# A helical minibinder against 4-oxalocrotonate tautomerase

The chemical problem at this site on 4-oxalocrotonate tautomerase, from Pseudomonadota, was to cover a small nonpolar patch while also satisfying the aspartates, asparagines and exposed backbone around it. The effects on binding described here, like the structures, were predicted by computation and were not measured.

Target sequence: MPFVRIHHPSGNDPLYPTALSKGVHRALVDVFGIPQDDYFQALTSHNAGTELIGPAEFMGITHSDDLVIIQITCAEGRTTEQKKALYEAIAENVSNDAGVPRDDVIINLVETKRENWSFGNGHAPFA

Starting binder, 64 residues: SRTERIMAAQMELEEAQSFVEVHEHQIRKSKDPDSPRNRKRAAKAEELKAKIIALKEYLAERLQ

Co-folded model of the target and the binder:
């Protein structure tokens, strides 16, 4: 059930967004145990530097025009160790599959209560 | 089953081929193809090409 928002630079190969999307989803399946078909993502292409902005350096990490911002909303209950494993798996997958430098992979994980989810028709199936 | 394994290998082949194109496109559009990040992209593309060869050999043996 996680929602994923992927903000990425424009000007890549037409298959680049698919490589990002599948890399993130595979990490969620492998590390968080998400069912394969629980695939909810929005991808947005941006002009780097003007519409997708990050600091040139933050906490000793250097960023480039390859910067990708990934926001994941998921249910509560995962441990810190599971979250760390997810961040590592995402960085590994998108670097191997889509050529994103690991230093340019920014991740924000947002936990929400199960009652905060509706998948259509105004229903709250987990409330 | 043999059919499921062949289909899985075909999908893996197509996926690896697409990843090669993504990496090589990034290198081609760059003004500095020898940068550290592009050297990593080139190395990954070569690794994927070796995987593609192995998958093609596997499929050729199963489809004869």
């Amino acid at each position: 059930m996680p929602f994923v928002r992927i903000h990425h630079p424009s000007g890549n190969d037409p298959l680049y967004p698919t490589a990002l999307s599948k890399g993130v989803h595979r990490a969620l399946v492998d590390v968080f145990g998400i069912p394969q078909d629980d695939y909810f993502q929005a991808l947005t292409s941006h002009n780097a530097g003007t519409e997708l902005i990050g600091p040139a350096e933050f906490m000793g990490i250097t960023h480039s025009d390859d910067l990708v911002i990934i926001q994941i909303t998921c249910a509560e209950g995962r441990t810190t160790e599971q979250k760390k494993a997810l961040y590592e798996a995402i960085a590994e997958n998108v670097s191997n599959d889509a050529g994103v430098p690991r230093d340019d992979v920014i991740i924000n994980l947002v936990e929400t209560k199960r009652e905060n989810w509706s998948f259509g028709n105004g229903h709250a199936p987990f409330a | 089953s043999r059919t499921e394994r062949i289909m899985a290998a075909q999908m893996e082949l197509e996926e690896a081929q697409s990843f090669v194109e993504v990496h090589e496109h990034q290198i081609r559009k760059s003004k500095d193809p020898d940068s550290p990040r592009n050297r990593k992209r080139a190395a990954k593309a070569e690794e994927l090409k070796a995987k593609i060869i192995a998958l093609k050999e596997y499929l050729a043996e199963r489809l004869q």

The binder's first helix set Val22 against the target's Asp13, Leu15, Tyr16 and Ala98, while its second helix extended Arg37 and Arg41 to the target's Asp66. Each round made two mutations in the incumbent, the best design so far.

## Round 1: F19Y and E21D

F19Y with E21D was predicted to be severely damaging. On the binder's first helix, Phe19 had rested against the target's Ala19 and Asp97, and Glu21 had sat near the like charge of Asp13. Tyrosine added a hydroxyl, while aspartate kept the negative charge on a shorter arm. The variant had no reliable pose, so neither effect could be traced.

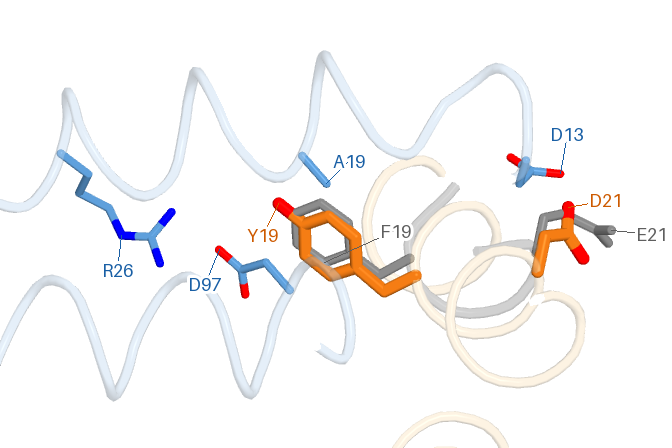
F19Y and E21D near the target's Asp13, Ala19, Arg26 and Asp97, with old side chains in gray, new ones in orange and target residues in blue. Here and below, any dashes link polar atoms that lie close in one sampled model; the description keeps to bonds found in a majority of the models.

## Round 2: E21R and L48M

Predicted affinity fell sharply with E21R and L48M. Arginine offered a complementary charge to the target's Asp13, and Leu48, on the binder's second helix, had made no consistent target contact. The old contacts did not explain the loss, and the new placement was uncertain.

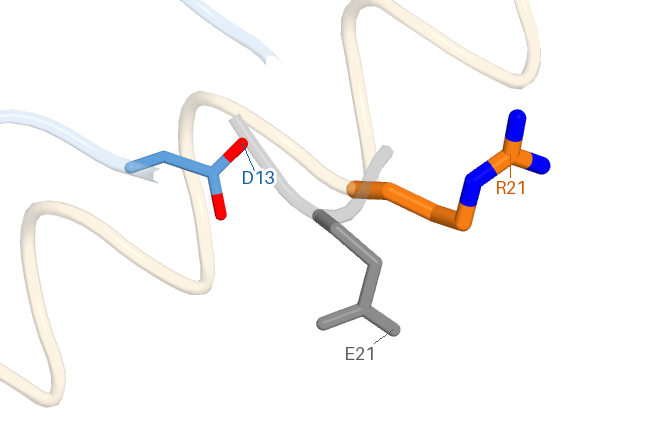
E21R beside the target's Asp13.

## Round 3: E15A and F19L

The E15A and F19L variant came out far behind in the prediction. Binder Glu15 had only grazed the target's Lys22, and alanine removed its charge. Leucine took away the flat ring that had met Ala19 and Asp97. That shape may have mattered, but no dependable complex emerged to show it.

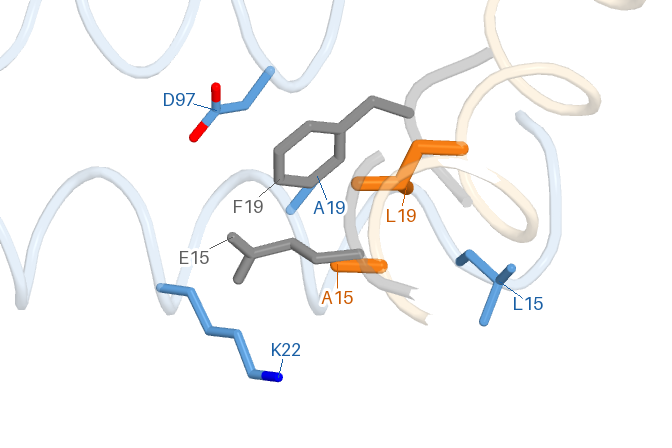
F19L and E15A, overlaid on the earlier pose, with the target's Leu15, Ala19, Lys22 and Asp97.

## Round 4: H25K and R41Y

With H25K and R41Y, the modelled interaction became much weaker. Binder His25 had lain against the target's Asn12 and Asp13, hydrogen-bonding to the latter's backbone. Binder Arg41 had combined a salt bridge to Asp66 with a hydrogen bond to the Gly99 backbone. Neutral tyrosine could not supply that bridge, one plausible reason why no convincing pose remained.

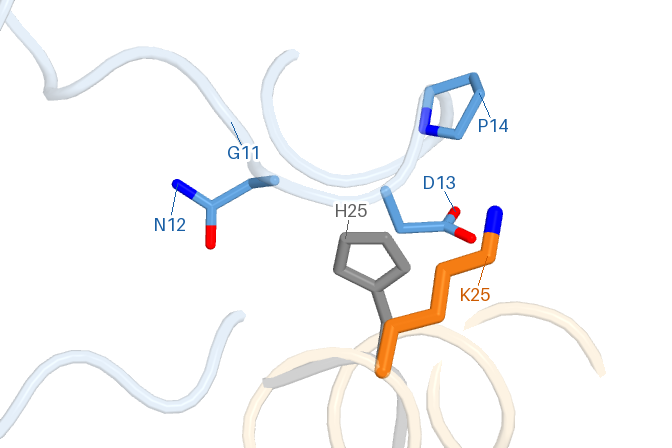
H25K, overlaid on the earlier pose, beside the target's Gly11, Asn12, Asp13 and Pro14.

## Round 5: E21R and K29N

The binder carrying E21R and K29N was predicted to bind far worse. Its Lys29 had hydrogen-bonded to the target's Asn12 and the Gly11 backbone, and asparagine was shorter and uncharged. With the charge facing Asp13 also reversed and the pose unresolved, the cause stayed unclear.

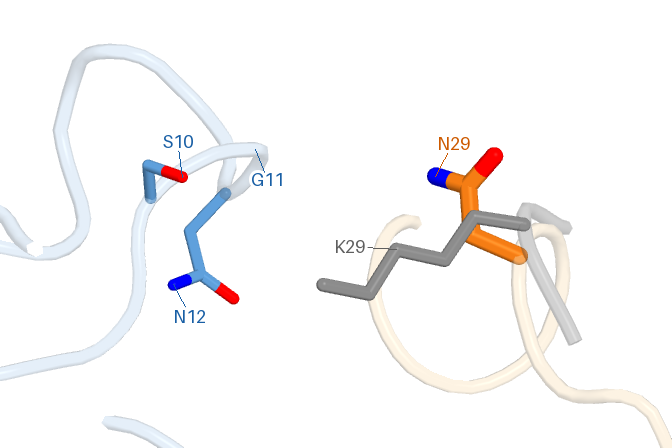
K29N near the target's Ser10, Gly11 and Asn12.

## Round 6: E15K and R41Q

E15K and R41Q together lowered predicted affinity steeply, leaving no trustworthy pose. The first put a like charge near the target's Lys22. The second kept a hydrogen-bond donor but removed the charge that had paired with Asp66. Either could have worsened the electrostatic match.

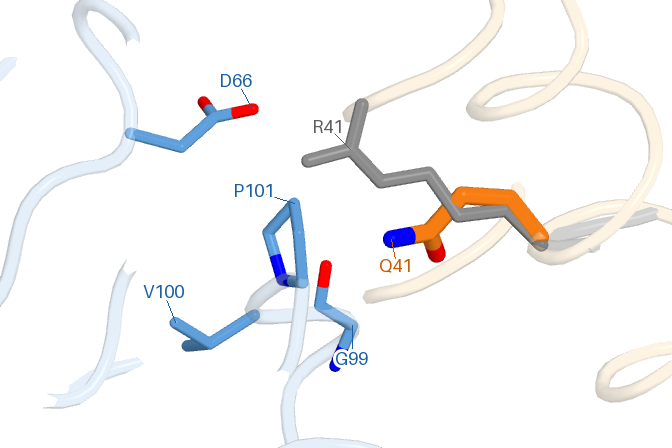
R41Q, overlaid on the earlier pose, with the target's Asp66, Gly99, Val100 and Pro101.

## Round 7: V22H and K44N

Combining V22H with K44N was predicted to be highly damaging, and the binder could not be placed reliably. Its Val22 had occupied the nonpolar patch, which a larger, polar imidazole probably suited poorly. On the second helix, Lys44 had touched and hydrogen-bonded to the target's Asn96, perhaps too far away for asparagine.

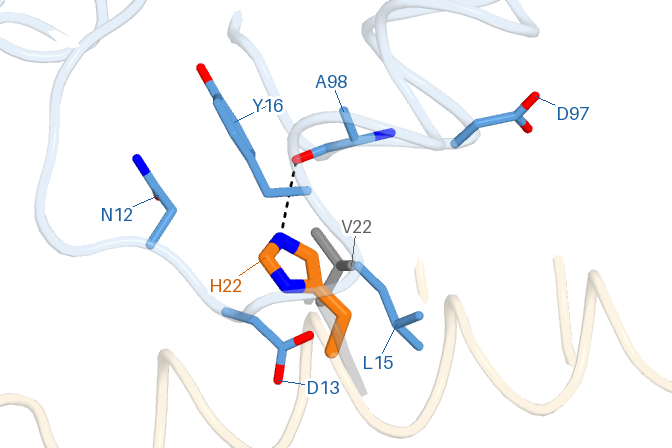
V22H among the target's Asn12, Asp13, Leu15, Tyr16, Asp97 and Ala98.

## Round 8: E21K and R41E

The modelled interaction weakened greatly with E21K and R41E. Lysine might have complemented the target's Asp13, but glutamate replaced the salt-bridge partner of Asp66 with another carboxylate. Repulsion there was a reasonable inference, though there was no credible pose to inspect.

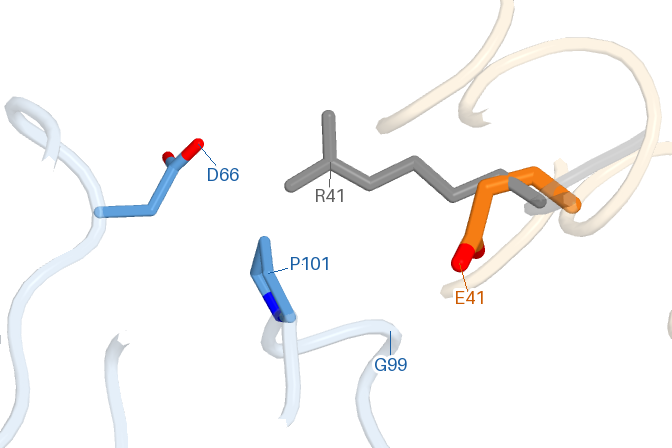
R41E near the target's Asp66, Gly99 and Pro101.

## Round 9: E21R and R37K

E21R with R37K came out ahead in the prediction and became the incumbent. Where binder Glu21 had faced a like charge, Arg21 formed a salt bridge with the target's Asp13 and lay against it and Leu15. Binder Lys37 kept arginine's bridge to Asp66 and contact with Pro101, but lost the hydrogen bond to Ser64. Binder Val22 also stopped touching Asp13.

The new ion pair was an appealing explanation, yet E21R had fared badly in rounds 2 and 5. Its value apparently depended on the accompanying mutation, so the credit belonged to the pair.

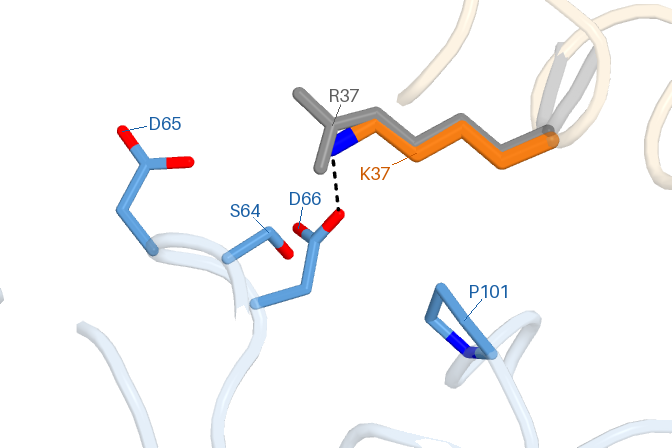
R37K beside the target's Ser64, Asp65, Asp66 and Pro101.

## Round 10: F19H and K29S

Predicted affinity rose with F19H and K29S, and both were carried forward. Binder His19 kept the contact with the target's Asp97 but gave up Ala19. Binder Lys29 had by then retained only its hydrogen bond to the Gly11 backbone, and serine made no lasting contact. A small polar ring may have suited the neighbouring carboxylate, but the contacts, which only diminished, did not explain the gain.

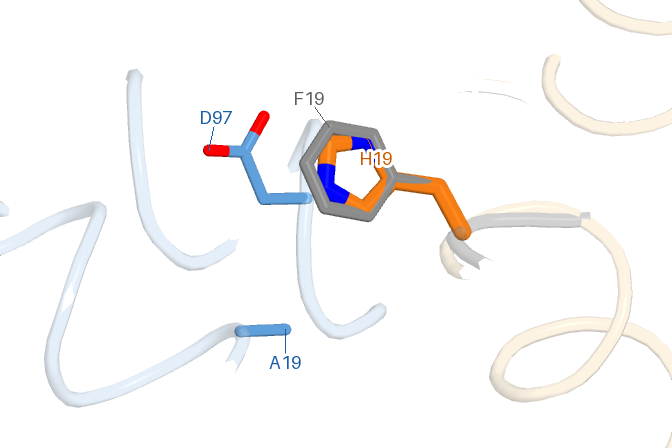
F19H with the target's Ala19 and Asp97.

## Round 11: R41P and K44W

The R41P and K44W variant was predicted to bind much worse and found no well-defined pose. Proline removed the side chain that had bonded to the target's Asp66 and Gly99, and risked distorting the binder's second helix. Tryptophan put a bulky ring where flexible lysine had rested on Asn96.

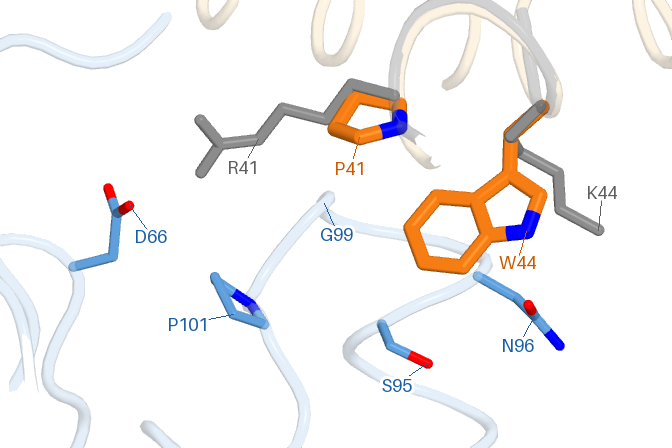
K44W and R41P, overlaid on the earlier pose, with the target's Asp66, Ser95, Asn96, Gly99 and Pro101.

## Round 12: H25N and R41I

H25N and R41I left the design far behind in the prediction, its placement unresolved. Asparagine offered less surface than the histidine that had leaned on the target's Asn12 and Asp13. Isoleucine could make neither of arginine's polar bonds, to Asp66 and Gly99. Every replacement of binder Arg41 had accompanied a large loss, which suggested its importance, although none was tested alone.

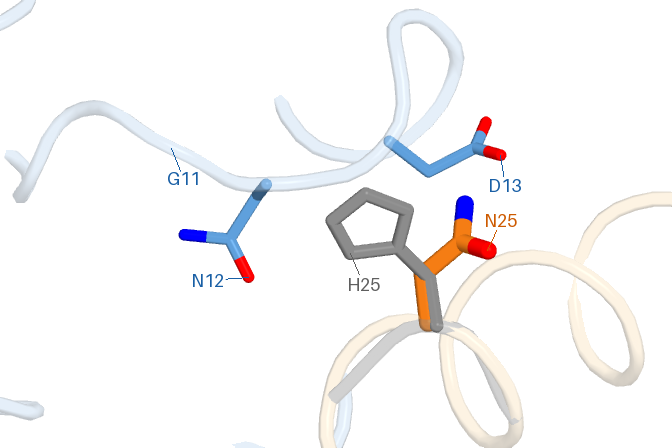
H25N, overlaid on the earlier pose, near the target's Gly11, Asn12 and Asp13.

## Round 13: Q26R and K44D

A large drop in predicted affinity followed Q26R and K44D. In the incumbent, Gln26 had hydrogen-bonded to the target's Asn12 and the Ala98 backbone while touching Gly99, a fit that the longer arginine may have missed. Aspartate shortened the side chain facing Asn96 and reversed its charge. No reliable pose was available to distinguish these effects.

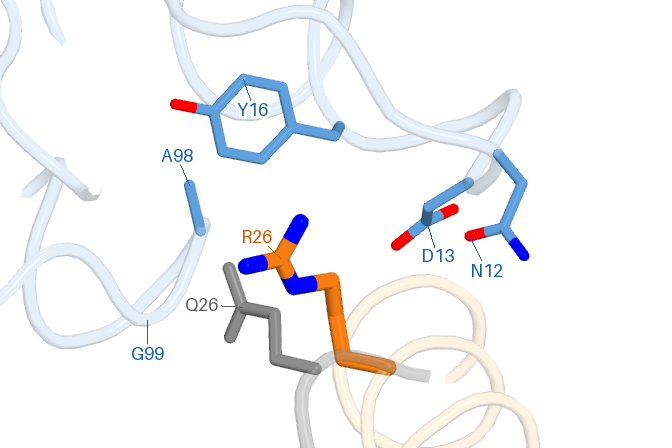
Q26R among the target's Asn12, Asp13, Tyr16, Ala98 and Gly99.

## Round 14: V22I and K44R

V22I with K44R was predicted to be advantageous, giving a new incumbent. Binder Ile22 kept valine's contacts with the target's Leu15, Tyr16 and Ala98 and regained Asp13. Binder Arg44 still lay on Asn96 and added a hydrogen bond to its backbone. Elsewhere, binder Glu15 gained a salt bridge to the target's Lys22. Fuller packing and a long hydrogen-bond donor could both have helped, but their shares were not separable.

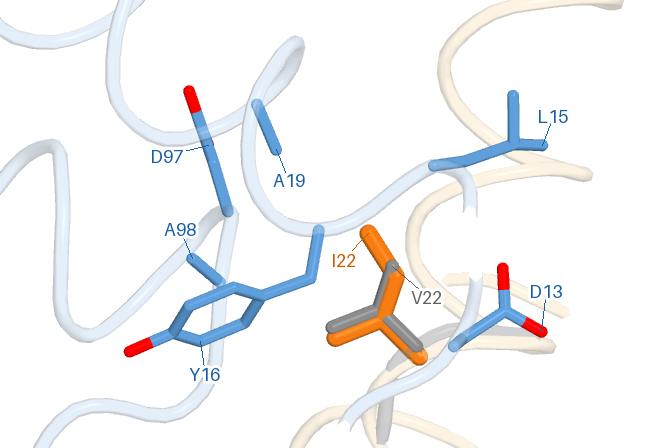
V22I with the target's Asp13, Leu15, Tyr16, Ala19, Asp97 and Ala98.

## Round 15: H19Y and H25D

H19Y and H25D made the modelled interaction far weaker, with no convincing pose. Tyrosine enlarged the ring that had touched the target's Asp97, as it had in round 1. Aspartate replaced the ring lying against Asn12 and Asp13 and may have been repelled by the latter.

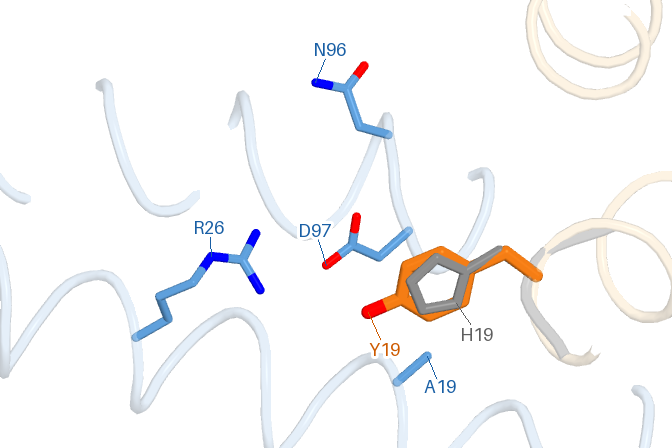
H19Y, overlaid on the earlier pose, with the target's Ala19, Arg26, Asn96 and Asp97.

## Round 16: Q26N and R44F

With Q26N and R44F, the binder was predicted to bind far worse and could not be positioned dependably. Asparagine kept glutamine's amide but was a methylene shorter, perhaps too short to link the target's Asn12 and Ala98. Phenylalanine could not replace arginine's hydrogen bond to the Asn96 backbone.

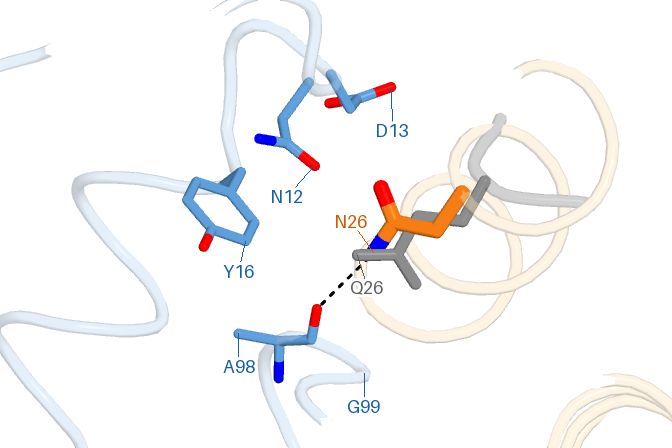
Q26N among the target's Asn12, Asp13, Tyr16, Ala98 and Gly99.

## What the predictions favored

The best design came from round 14 and carried F19H, E21R, V22I, K29S, R37K and K44R. It was predicted to bind far better than the start, with a confidently modelled interface.

Final binder: SRTERIMAAQMELEEAQSHVRIHEHQIRSSKDPDSPKNRKRAARAEELKAKIIALKEYLAERLQ

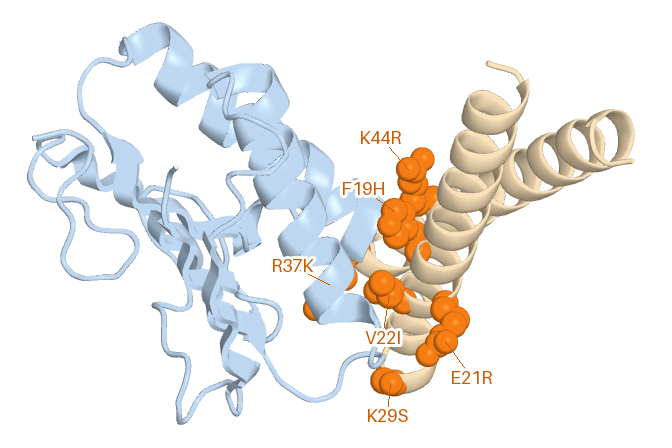
The final complex, with the target in pale blue, the binder in pale orange and side chains that differ from the start as orange spheres.

Because mutations came in pairs, the preferences at single positions remained inferences. The predictions favored an aliphatic side chain, such as the binder's Ile22, on the target's Leu15, Tyr16 and Ala98, ringed by complementary charges: binder Arg21 at Asp13, Lys37 and Arg41 at Asp66, and Glu15 at Lys22. They also favored long donors, binder Gln26 and Arg44, reaching the backbone of Ala98 and Asn96. Binder His19 and His23 covered Asp97, and His25 covered Asn12 and Asp13, while the lysine at binder position 29 was dispensable.

On this evidence, the binder changes to avoid were replacing Arg41, His25 or Gln26, putting a polar ring at 22 or tyrosine or leucine at 19, and giving position 44 a short or aromatic side chain in place of a long, basic one.